# Side-chain swaps in a nanobody against a potential acrAB operon repressor

The target, a potential acrAB operon repressor from Bacillota: MGNRKEEILIVALHLFARDGYEAVSVSQIAGELDMTKGALYRHYKSKRDIFDSIVKRMEQQDGEQASDYDMPEDEKESMPEEYEDISLDDFVEYSKSMFEYWTEDDFASSFRKMLTIEQFRSEEMQNLYQQYLVSGPAEYVKELFKNMKMNHPEENAVKFYANMFFYYSLYDGAANKTKAKSQFEQMLDRIVEEMKKYEL

The starting nanobody: EVQLVESGGGLVQPGGSLTLSCAASGSIDAVNMRAWYRQAPGKKRELVAGITSLGITFYMDSVKGRFTISRDNAKNSVYLQMNSLRAEDTAVYYCAAKIYGFGPSLAYWGQGTLVTVSS

Predicted structure:
Amino acid sequence: MGNRKEEILIVALHLFARDGYEAVSVSQIAGELDMTKGALYRHYKSKRDIFDSIVKRMEQQDGEQASDYDMPEDEKESMPEEYEDISLDDFVEYSKSMFEYWTEDDFASSFRKMLTIEQFRSEEMQNLYQQYLVSGPAEYVKELFKNMKMNHPEENAVKFYANMFFYYSLYDGAANKTKAKSQFEQMLDRIVEEMKKYEL
Amino acid sequence: EVQLVESGGGLVQPGGSLTLSCAASGSIDAVNMRAWYRQAPGKKRELVAGITSLGITFYMDSVKGRFTISRDNAKNSVYLQMNSLRAEDTAVYYCAAKIYGFGPSLAYWGQGTLVTVSS
Repeated sequence: MGNRKEEILIVALHLFARDGYEAVSVSQIAGELDMTKGALYRHYKSKRDIFDSIVKRMEQQDGEQASDYDMPEDEKESMPEEYEDISLDDFVEYSKSMFEYWTEDDFASSFRKMLTIEQFRSEEMQNLYQQYLVSGPAEYVKELFKNMKMNHPEENAVKFYANMFFYYSLYDGAANKTKAKSQFEQMLDRIVEEMKKYEL
Repeated sequence: EVQLVESGGGLVQPGGSLTLSCAASGSIDAVNMRAWYRQAPGKKRELVAGITSLGITFYMDSVKGRFTISRDNAKNSVYLQMNSLRAEDTAVYYCAAKIYGFGPSLAYWGQGTLVTVSS
């Protein structure tokens, strides 16, 4: 029974990622699972309720991936400042993990694709796309670079993230996903070498 | 830069109510979630309630039905209405503005406001 609600969520997300939110009907989602609309409505009030549940899942996964309540208490007590004291090696590792998350994780990559389609259809979707995939990540990198005492942190954050963002698209269209991922990692290594060269 | 200022904490009897407010200044365009956390002495800081830019709300189990988070976009503010307060709700409450990130979460934090529930 609980597994059924999960099945609906995943199927809906895959359809949204393929066709866009507006193009997918509740009948279509129910049909993929050989269930009636009525049976689906026992789990979700509407198509919007399914969408809201997808966003809620992304926020829960963010907590588990970036920071976990199972972390030692001492580390959590200094959260803002300690989170800003990330080494360059830590930045590289987080960047590789985040690239893999947005490209290879079934849920996260589907969410990214859905938002990519939807960004042009409403101000709310445009804002959500920006927060998860453009201005949010760019601001994150900017704050990291500021704490690492880099020169021109705003400009360098945009340069870095613009490259990462391009490689999402390269990965999506690549026949060889492993090669596309390797190309991103090589680019990241070169950027890091340049950062060390400037003694930033 | 986002700056957050909490208000509304204080001393209250069990069963009473308080409204916490958090005003944000600066650009919040990159912020995907506004939240209230709390920390009691000797305990971990814990998420109490959150609200996304789309108005989707989250609550820890122990506060569901008693606490309500809301936002006022015109004032760049979020509120936590706390009803049926209990002694275990005693804590310093912090508001946070969260940015979806690459590694550990980055959040801008307020300085905190103390809520004491005393019988």

The site is mostly helical. The binder's CDR3 loop reaches into a hydrophobic pocket lined by target Met98, Val141, Tyr161 and Met164, while CDR2 lies against target Val55 and Leu128. Around them sit the target's acidic Glu59, Asp62, Glu139 and Glu143.

All structures and outcomes here are computed predictions, untested by experiment. Numbering is sequential along each chain and follows no antibody scheme. Each candidate is made from the template, the best design so far.

## Thr52Arg, Phe102Trp and Pro104Leu

Binder Thr52 in CDR2 touches target Glu59. In CDR3, Phe102 occupies the pocket and Pro104 rests against target Tyr83, Ile86 and Tyr94. These swaps are predicted to leave the binder far less able to bind.

No reliable pose emerges, so contacts cannot explain the loss, although three larger side chains may crowd the site.

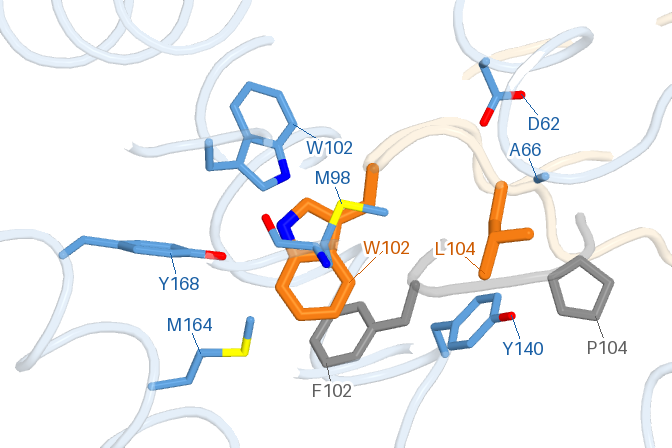
Phe102Trp and Pro104Leu laid onto the earlier pose, with old side chains gray, new ones orange, and target residues including Met98, Tyr140 and Met164 blue. In every panel, a dashed line is a polar contact in that particular model; the description keeps to bonds found in a majority of the models.

## Pro104Gly

Besides its ring contacts, binder Pro104 makes a backbone hydrogen bond to target Tyr140. The glycine variant's modelled binding parallels the template's, and the swap is set aside.

The backbone now bonds to target Tyr94, which binder Phe102 also engages, perhaps offsetting the lost packing.

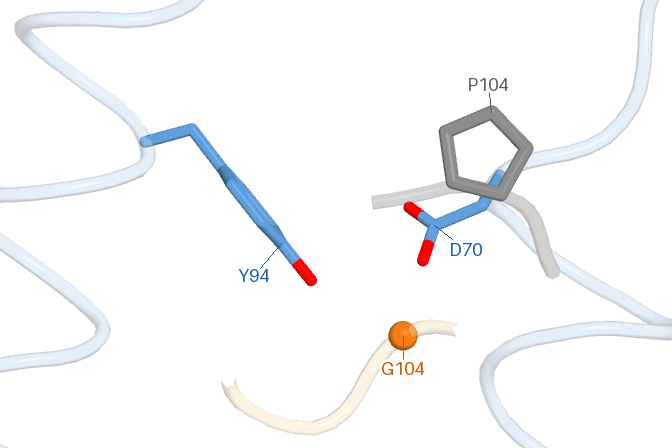
Pro104Gly near target Asp70 and Tyr94, with the old binder laid onto the new pose.

## Phe58His and Gly103Asp

Binder Phe58 in CDR2 lies against target Lys56 and Glu59, while Gly103 in CDR3 grazes target Tyr94 and Tyr140. Carrying both swaps, the binder is expected to bind worse than the template.

The pose shifts, His58 finds no lasting partner, and Asp103 only brushes the target. A charge beside the hydrophobic pocket may be costly, but neither swap is tested alone.

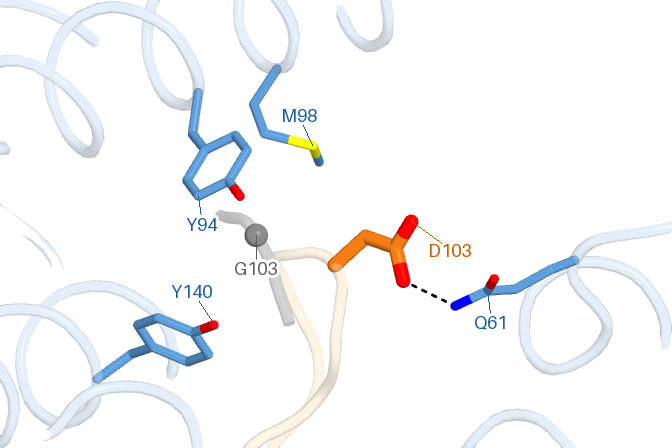
Gly103Asp among target Gln61, Tyr94, Met98 and Tyr140.

## Ser53Lys, Tyr100His and Gly103Leu

Binder Ser53 in CDR2 hydrogen-bonds to target Gln131. In CDR3, Tyr100 meets target Asp62, Tyr101, Trp102 and Tyr132, while Gly103 makes little contact. This candidate is predicted to be less able to bind.

In a shifted pose, Lys53 loses the Gln131 bond, His100 bonds to target Glu59, and Leu103 reaches target Gln65 and Met98. The new contacts apparently fail to repay those lost.

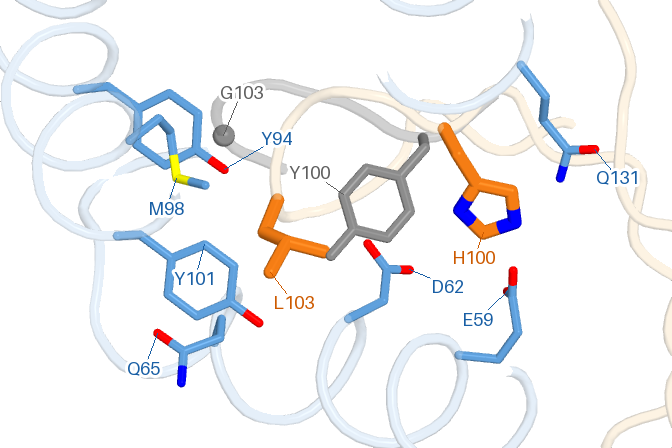
Tyr100His and Gly103Leu near target Glu59, Asp62, Gln65 and Met98.

## Met33Arg, Phe58Asp and Pro104Gly

Binder Met33 in CDR1 skims target Glu59, Phe58 contacts target Lys56 and Glu59, and Pro104 leans on target Tyr83, Ile86 and Tyr94. The variant's predicted binding outperforms the template's, and all three swaps carry forward.

Neither Arg33 nor Asp58 holds a steady contact, while Gly104 bonds to target Tyr94. The binder repositions, pairing its Glu1 with target Lys146 and its Ser27 with target Glu139. Since Pro104Gly alone is neutral, the gain probably needs at least one of the other swaps, perhaps acting through the pose.

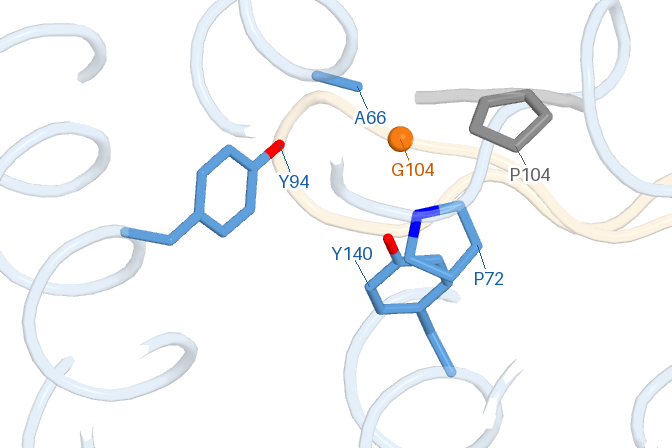
Pro104Gly near target Ala66, Pro72, Tyr94 and Tyr140, with the old binder laid onto the new pose.

## Tyr100Arg

Binder Tyr100 now sits against target Glu59 and Tyr132. Carrying arginine here, the binder is predicted to bind better, and this candidate becomes the template.

Arg100 keeps both contacts and adds a salt bridge to target Asp62. Its long chain and positive tip probably suit this acidic patch by supplying packing and charge together. Nearby, the CDR3 backbone gains bonds to target Ala66 and Trp102.

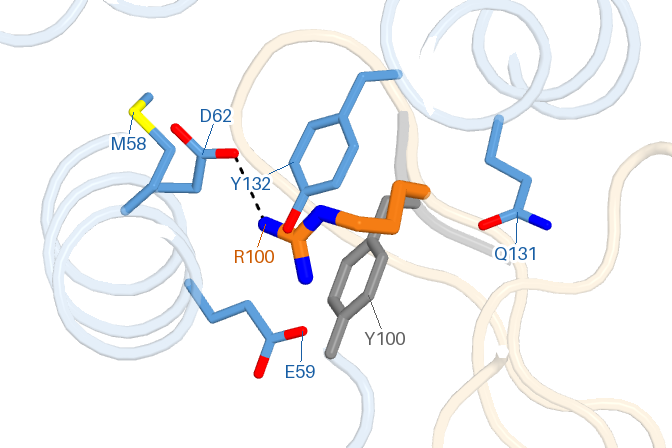
Tyr100Arg beside target Glu59, Asp62 and Tyr132.

## Ile99Leu, Gly101Ala and Ser105Ala

In CDR3, Ile99 contacts target Glu139 and Tyr140, Gly101 brushes target Pro137 and nearby tyrosines, and Ser105 hydrogen-bonds to the target loop from Pro72 to Asp74. The swaps are expected to leave the binder far less able to bind.

Leu99 keeps the same partners and Ala101 presses on target Gly136 and Pro137, but Ala105 loses the loop bonds. Either the missing hydroxyl or crowding at position 101 could unsettle CDR3.

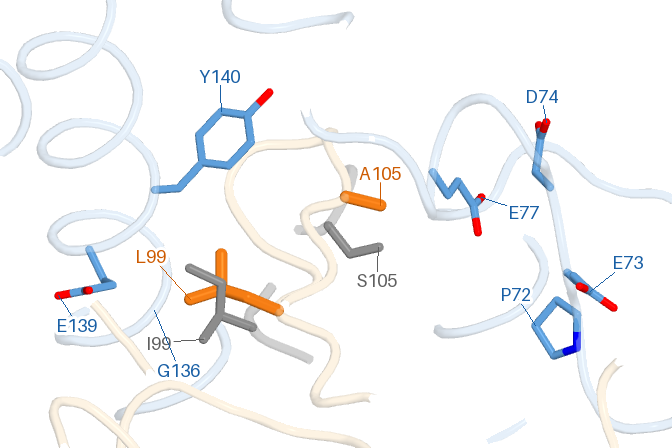
Ser105Ala and Ile99Leu with target Pro72, Glu73, Asp74, Glu139 and Tyr140.

## Phe102Ile and Ala107Tyr

Binder Phe102 sits among target Phe91, Met98, Tyr161 and other pocket residues, whereas Ala107 in CDR3 has no steady partner. The variant's computed binding parallels that of the template, which stays.

Ile102 retains most pocket contacts and Tyr107 finds no partner, suggesting that the pocket accepts a hydrophobic side chain without a ring.

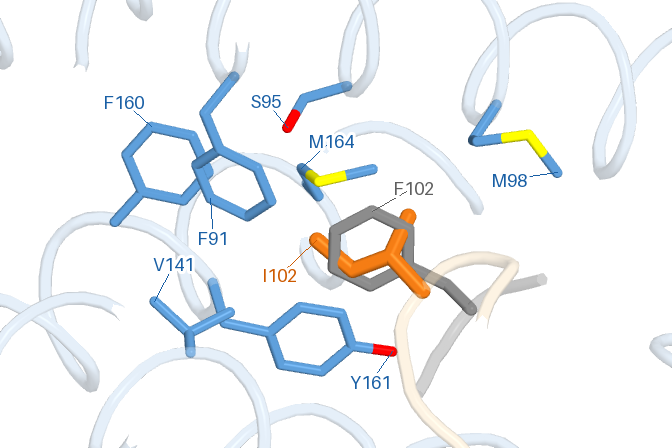
Phe102Ile among target Phe91, Met98, Val141, Tyr161 and Met164.

## Phe102Trp and Tyr108His

Binder Phe102 fills the pocket, and Tyr108, at the end of CDR3, hydrogen-bonds to target Glu139 and Glu143. With both swaps, the binder is predicted to bind far worse than the template.

The new tryptophan touches more of the pocket, but His108 loses both bonds. Histidine may be too short to reach the glutamates, or tryptophan too bulky for the pocket. More contact need not mean a better fit.

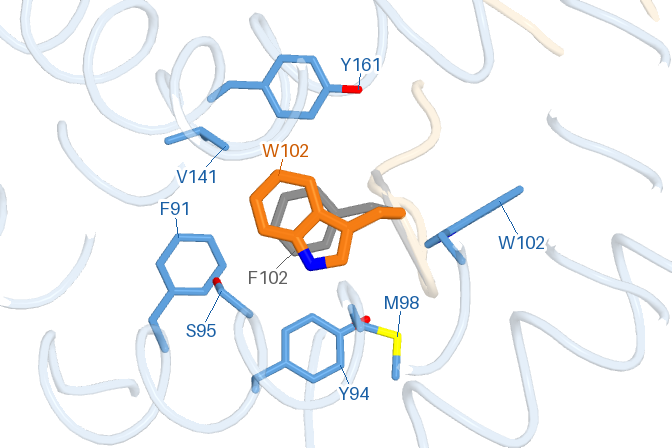
Phe102Trp among target Phe91, Tyr94, Met98 and Tyr161.

## Gly104Pro

Binder Gly104 bonds through its backbone to target Tyr94. Restoring proline is predicted to leave the binder less able to bind.

Pro104 touches Tyr94 without that bond, and binder Lys98 loses a salt bridge to target Asp74. Proline restricts the backbone and lacks an amide hydrogen. As the two residues perform alike in the starting design, the preference for glycine probably depends on the intervening swaps.

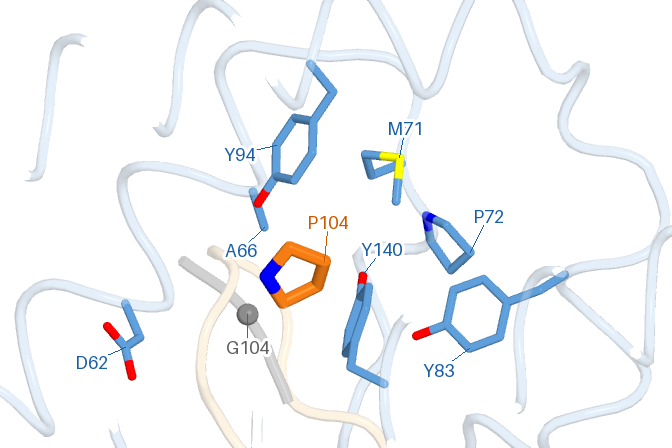
Gly104Pro near target Tyr83, Tyr94 and Tyr140.

## Val31Ile and Leu54Ile

Binder Val31 in CDR1 makes a backbone bond to target Gln131, and Leu54 in CDR2 nestles against target Val55, Glu124 and Leu128. The variant's modelled binding outperforms the template's, so both swaps are kept.

Ile31 preserves its bond, Ile54 adds target Asp52 to its partners, and binder Ile56 gains target Lys56, although the salt bridge to target Asp74 goes. Isoleucine's different branching may seat CDR2 more snugly, but the two swaps' contributions cannot be separated.

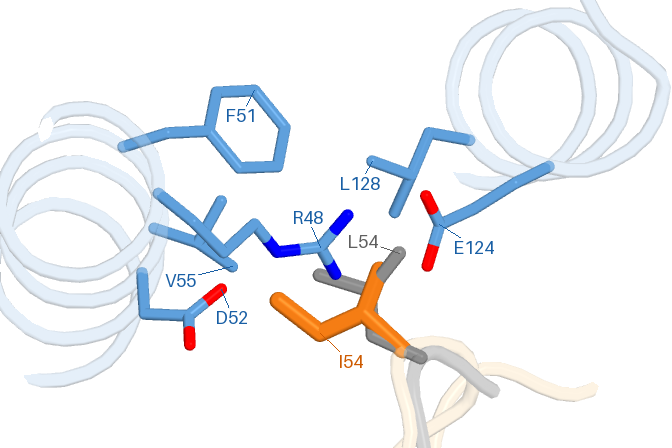
Leu54Ile beside target Asp52, Val55, Glu124 and Leu128.

## Arg100Ile and Gly104Leu

Binder Arg100 pairs with target Asp62, while Gly104 lightly touches target Ala66, Tyr94 and Tyr140. Carrying these swaps, the binder is expected to bind worse than the template.

Ile100 still touches Asp62 but cannot form the salt bridge. Leu104 settles against target tyrosines, while neighbouring backbone bonds to target Trp102 and Tyr94 disappear. Hydrophobic bulk seems a poor trade for these polar links.

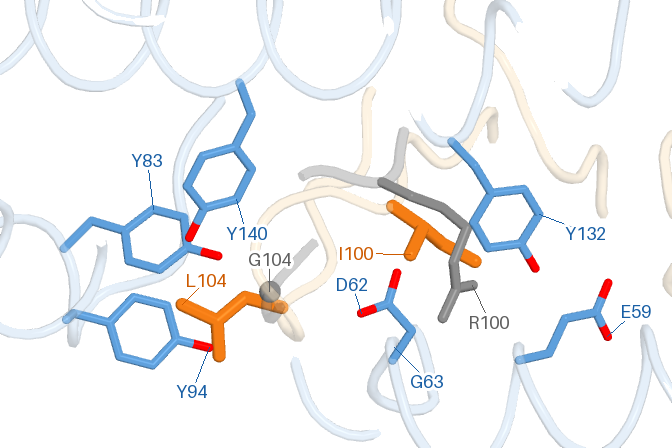
Arg100Ile and Gly104Leu with target Asp62, Tyr83, Tyr94 and Tyr140.

## Thr52Leu, Phe102Ile and Ala107Tyr

Binder Thr52 grazes target Glu59, Phe102 holds the pocket, and Ala107 now contacts target Met71. These swaps are predicted to leave the binder about as able to bind, and are not kept.

Leu52 meets Glu59 more fully, Ile102 stays in the pocket, and Tyr107 loses Met71. Elsewhere, binder Asn32 trades a bond to target Gln131 for one to Glu59. Gains and losses may cancel.

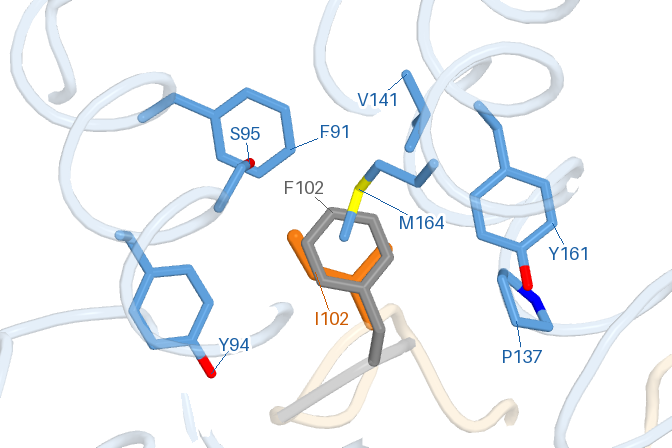
Phe102Ile near target Phe91, Tyr94, Ser95 and Tyr161.

## Phe102Ile

Binder Phe102 contacts target Phe91, Ser95, Met98, Val141, Tyr161 and Met164. With this swap alone, computed binding parallels the template's, and phenylalanine stays.

Ile102 exchanges target Val141 for Tyr94 and Tyr140 and keeps the backbone bond to target Trp102. This supports the inference that hydrophobic filling matters more than aromaticity.

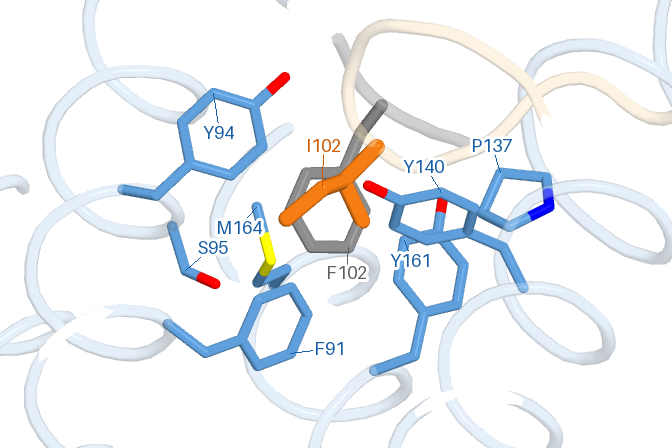
Phe102Ile near target Tyr94, Tyr140, Tyr161 and Met164.

## Gly101Val, Phe102Ser and Ala107Tyr

Binder Gly101 skims target Tyr132, Pro137 and Tyr140, Phe102 occupies the pocket, and Ala107 touches target Met71. Carrying all three swaps, the binder is predicted to bind far worse than the template.

The pose shifts, Val101 meets target Tyr94 and Tyr140, and Ser102 retains pocket packing only with target Met98. Small, polar serine probably leaves the pocket underfilled, though valine may also displace the loop.

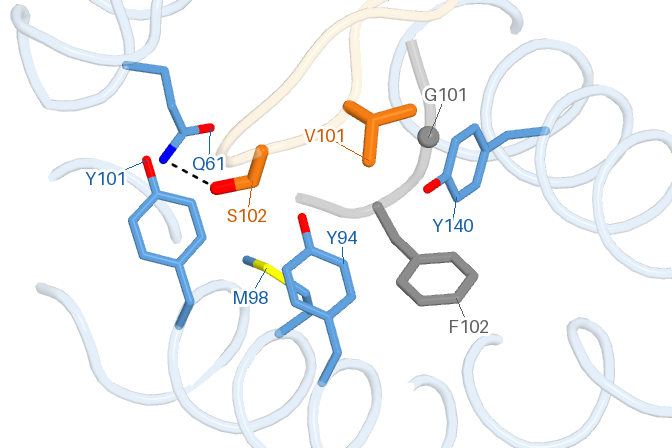
Phe102Ser and Gly101Val near target Tyr94, Met98 and Tyr140, with the old binder laid onto the new pose.

## Ile56His

Binder Ile56 in CDR2 rests against target Asp52 and Lys56. Histidine is expected to leave the binder about as able to bind, so the template stands.

His56 retains only the Lys56 contact, suggesting that this charged patch tolerates some variation.

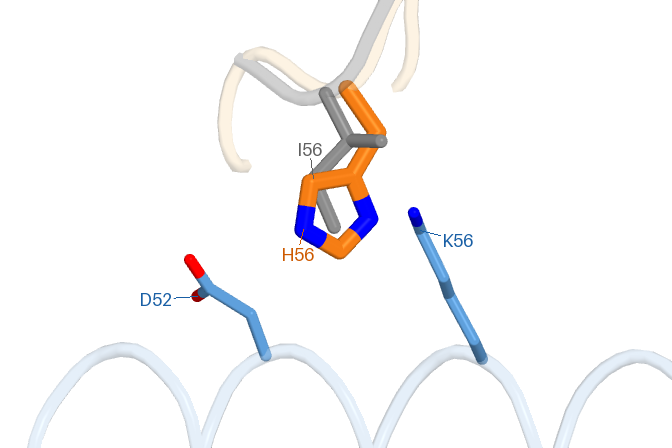
Ile56His beside target Asp52 and Lys56.

## The resulting design

The best design overall: EVQLVESGGGLVQPGGSLTLSCAASGSIDAINRRAWYRQAPGKKRELVAGITSIGITDYMDSVKGRFTISRDNAKNSVYLQMNSLRAEDTAVYYCAAKIRGFGGSLAYWGQGTLVTVSS

It carries Val31Ile, Met33Arg, Leu54Ile, Phe58Asp, Tyr100Arg and Pro104Gly. Its interface is modelled with confidence, and it is predicted to bind far better than the starting nanobody.

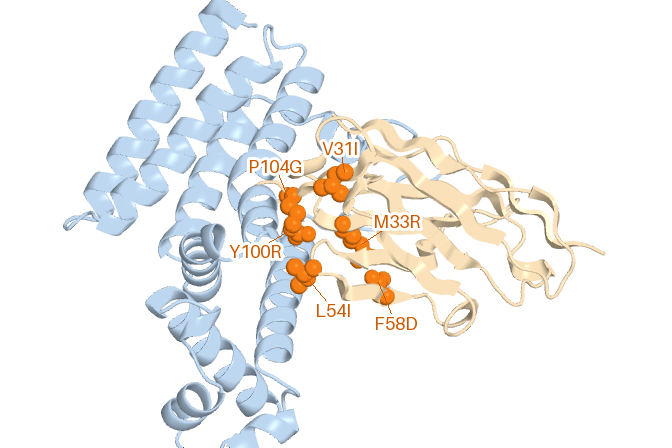
The whole final complex, with the target pale blue, the binder pale orange, and side chains that differ from the start as orange spheres.

## What this target wants

The predictions favor an interface carried by CDR3, with phenylalanine or isoleucine at binder position 102 to fill the pocket and arginine at 100 to pair with target Asp62. In the later pose they also favor glycine over proline at 104. Single swaps support each of these choices.

Evidence from combined swaps is less direct. It favors a small Gly101 and Gly103 in the binder, and hydrogen-bonding side chains at Ser53, Ser105 and Tyr108, the last reaching target Glu139 and Glu143. Binder Ile54 supplies hydrophobic packing against target Val55 and Leu128 and is favored together with Ile31, while Arg33 and Asp58 accompany a predicted gain without steady contacts.

The changes to avoid, each seen only in combination, are tryptophan or serine at binder position 102, added bulk at 101, 103 or 104, and swaps that give up the polar links to the target's acidic residues.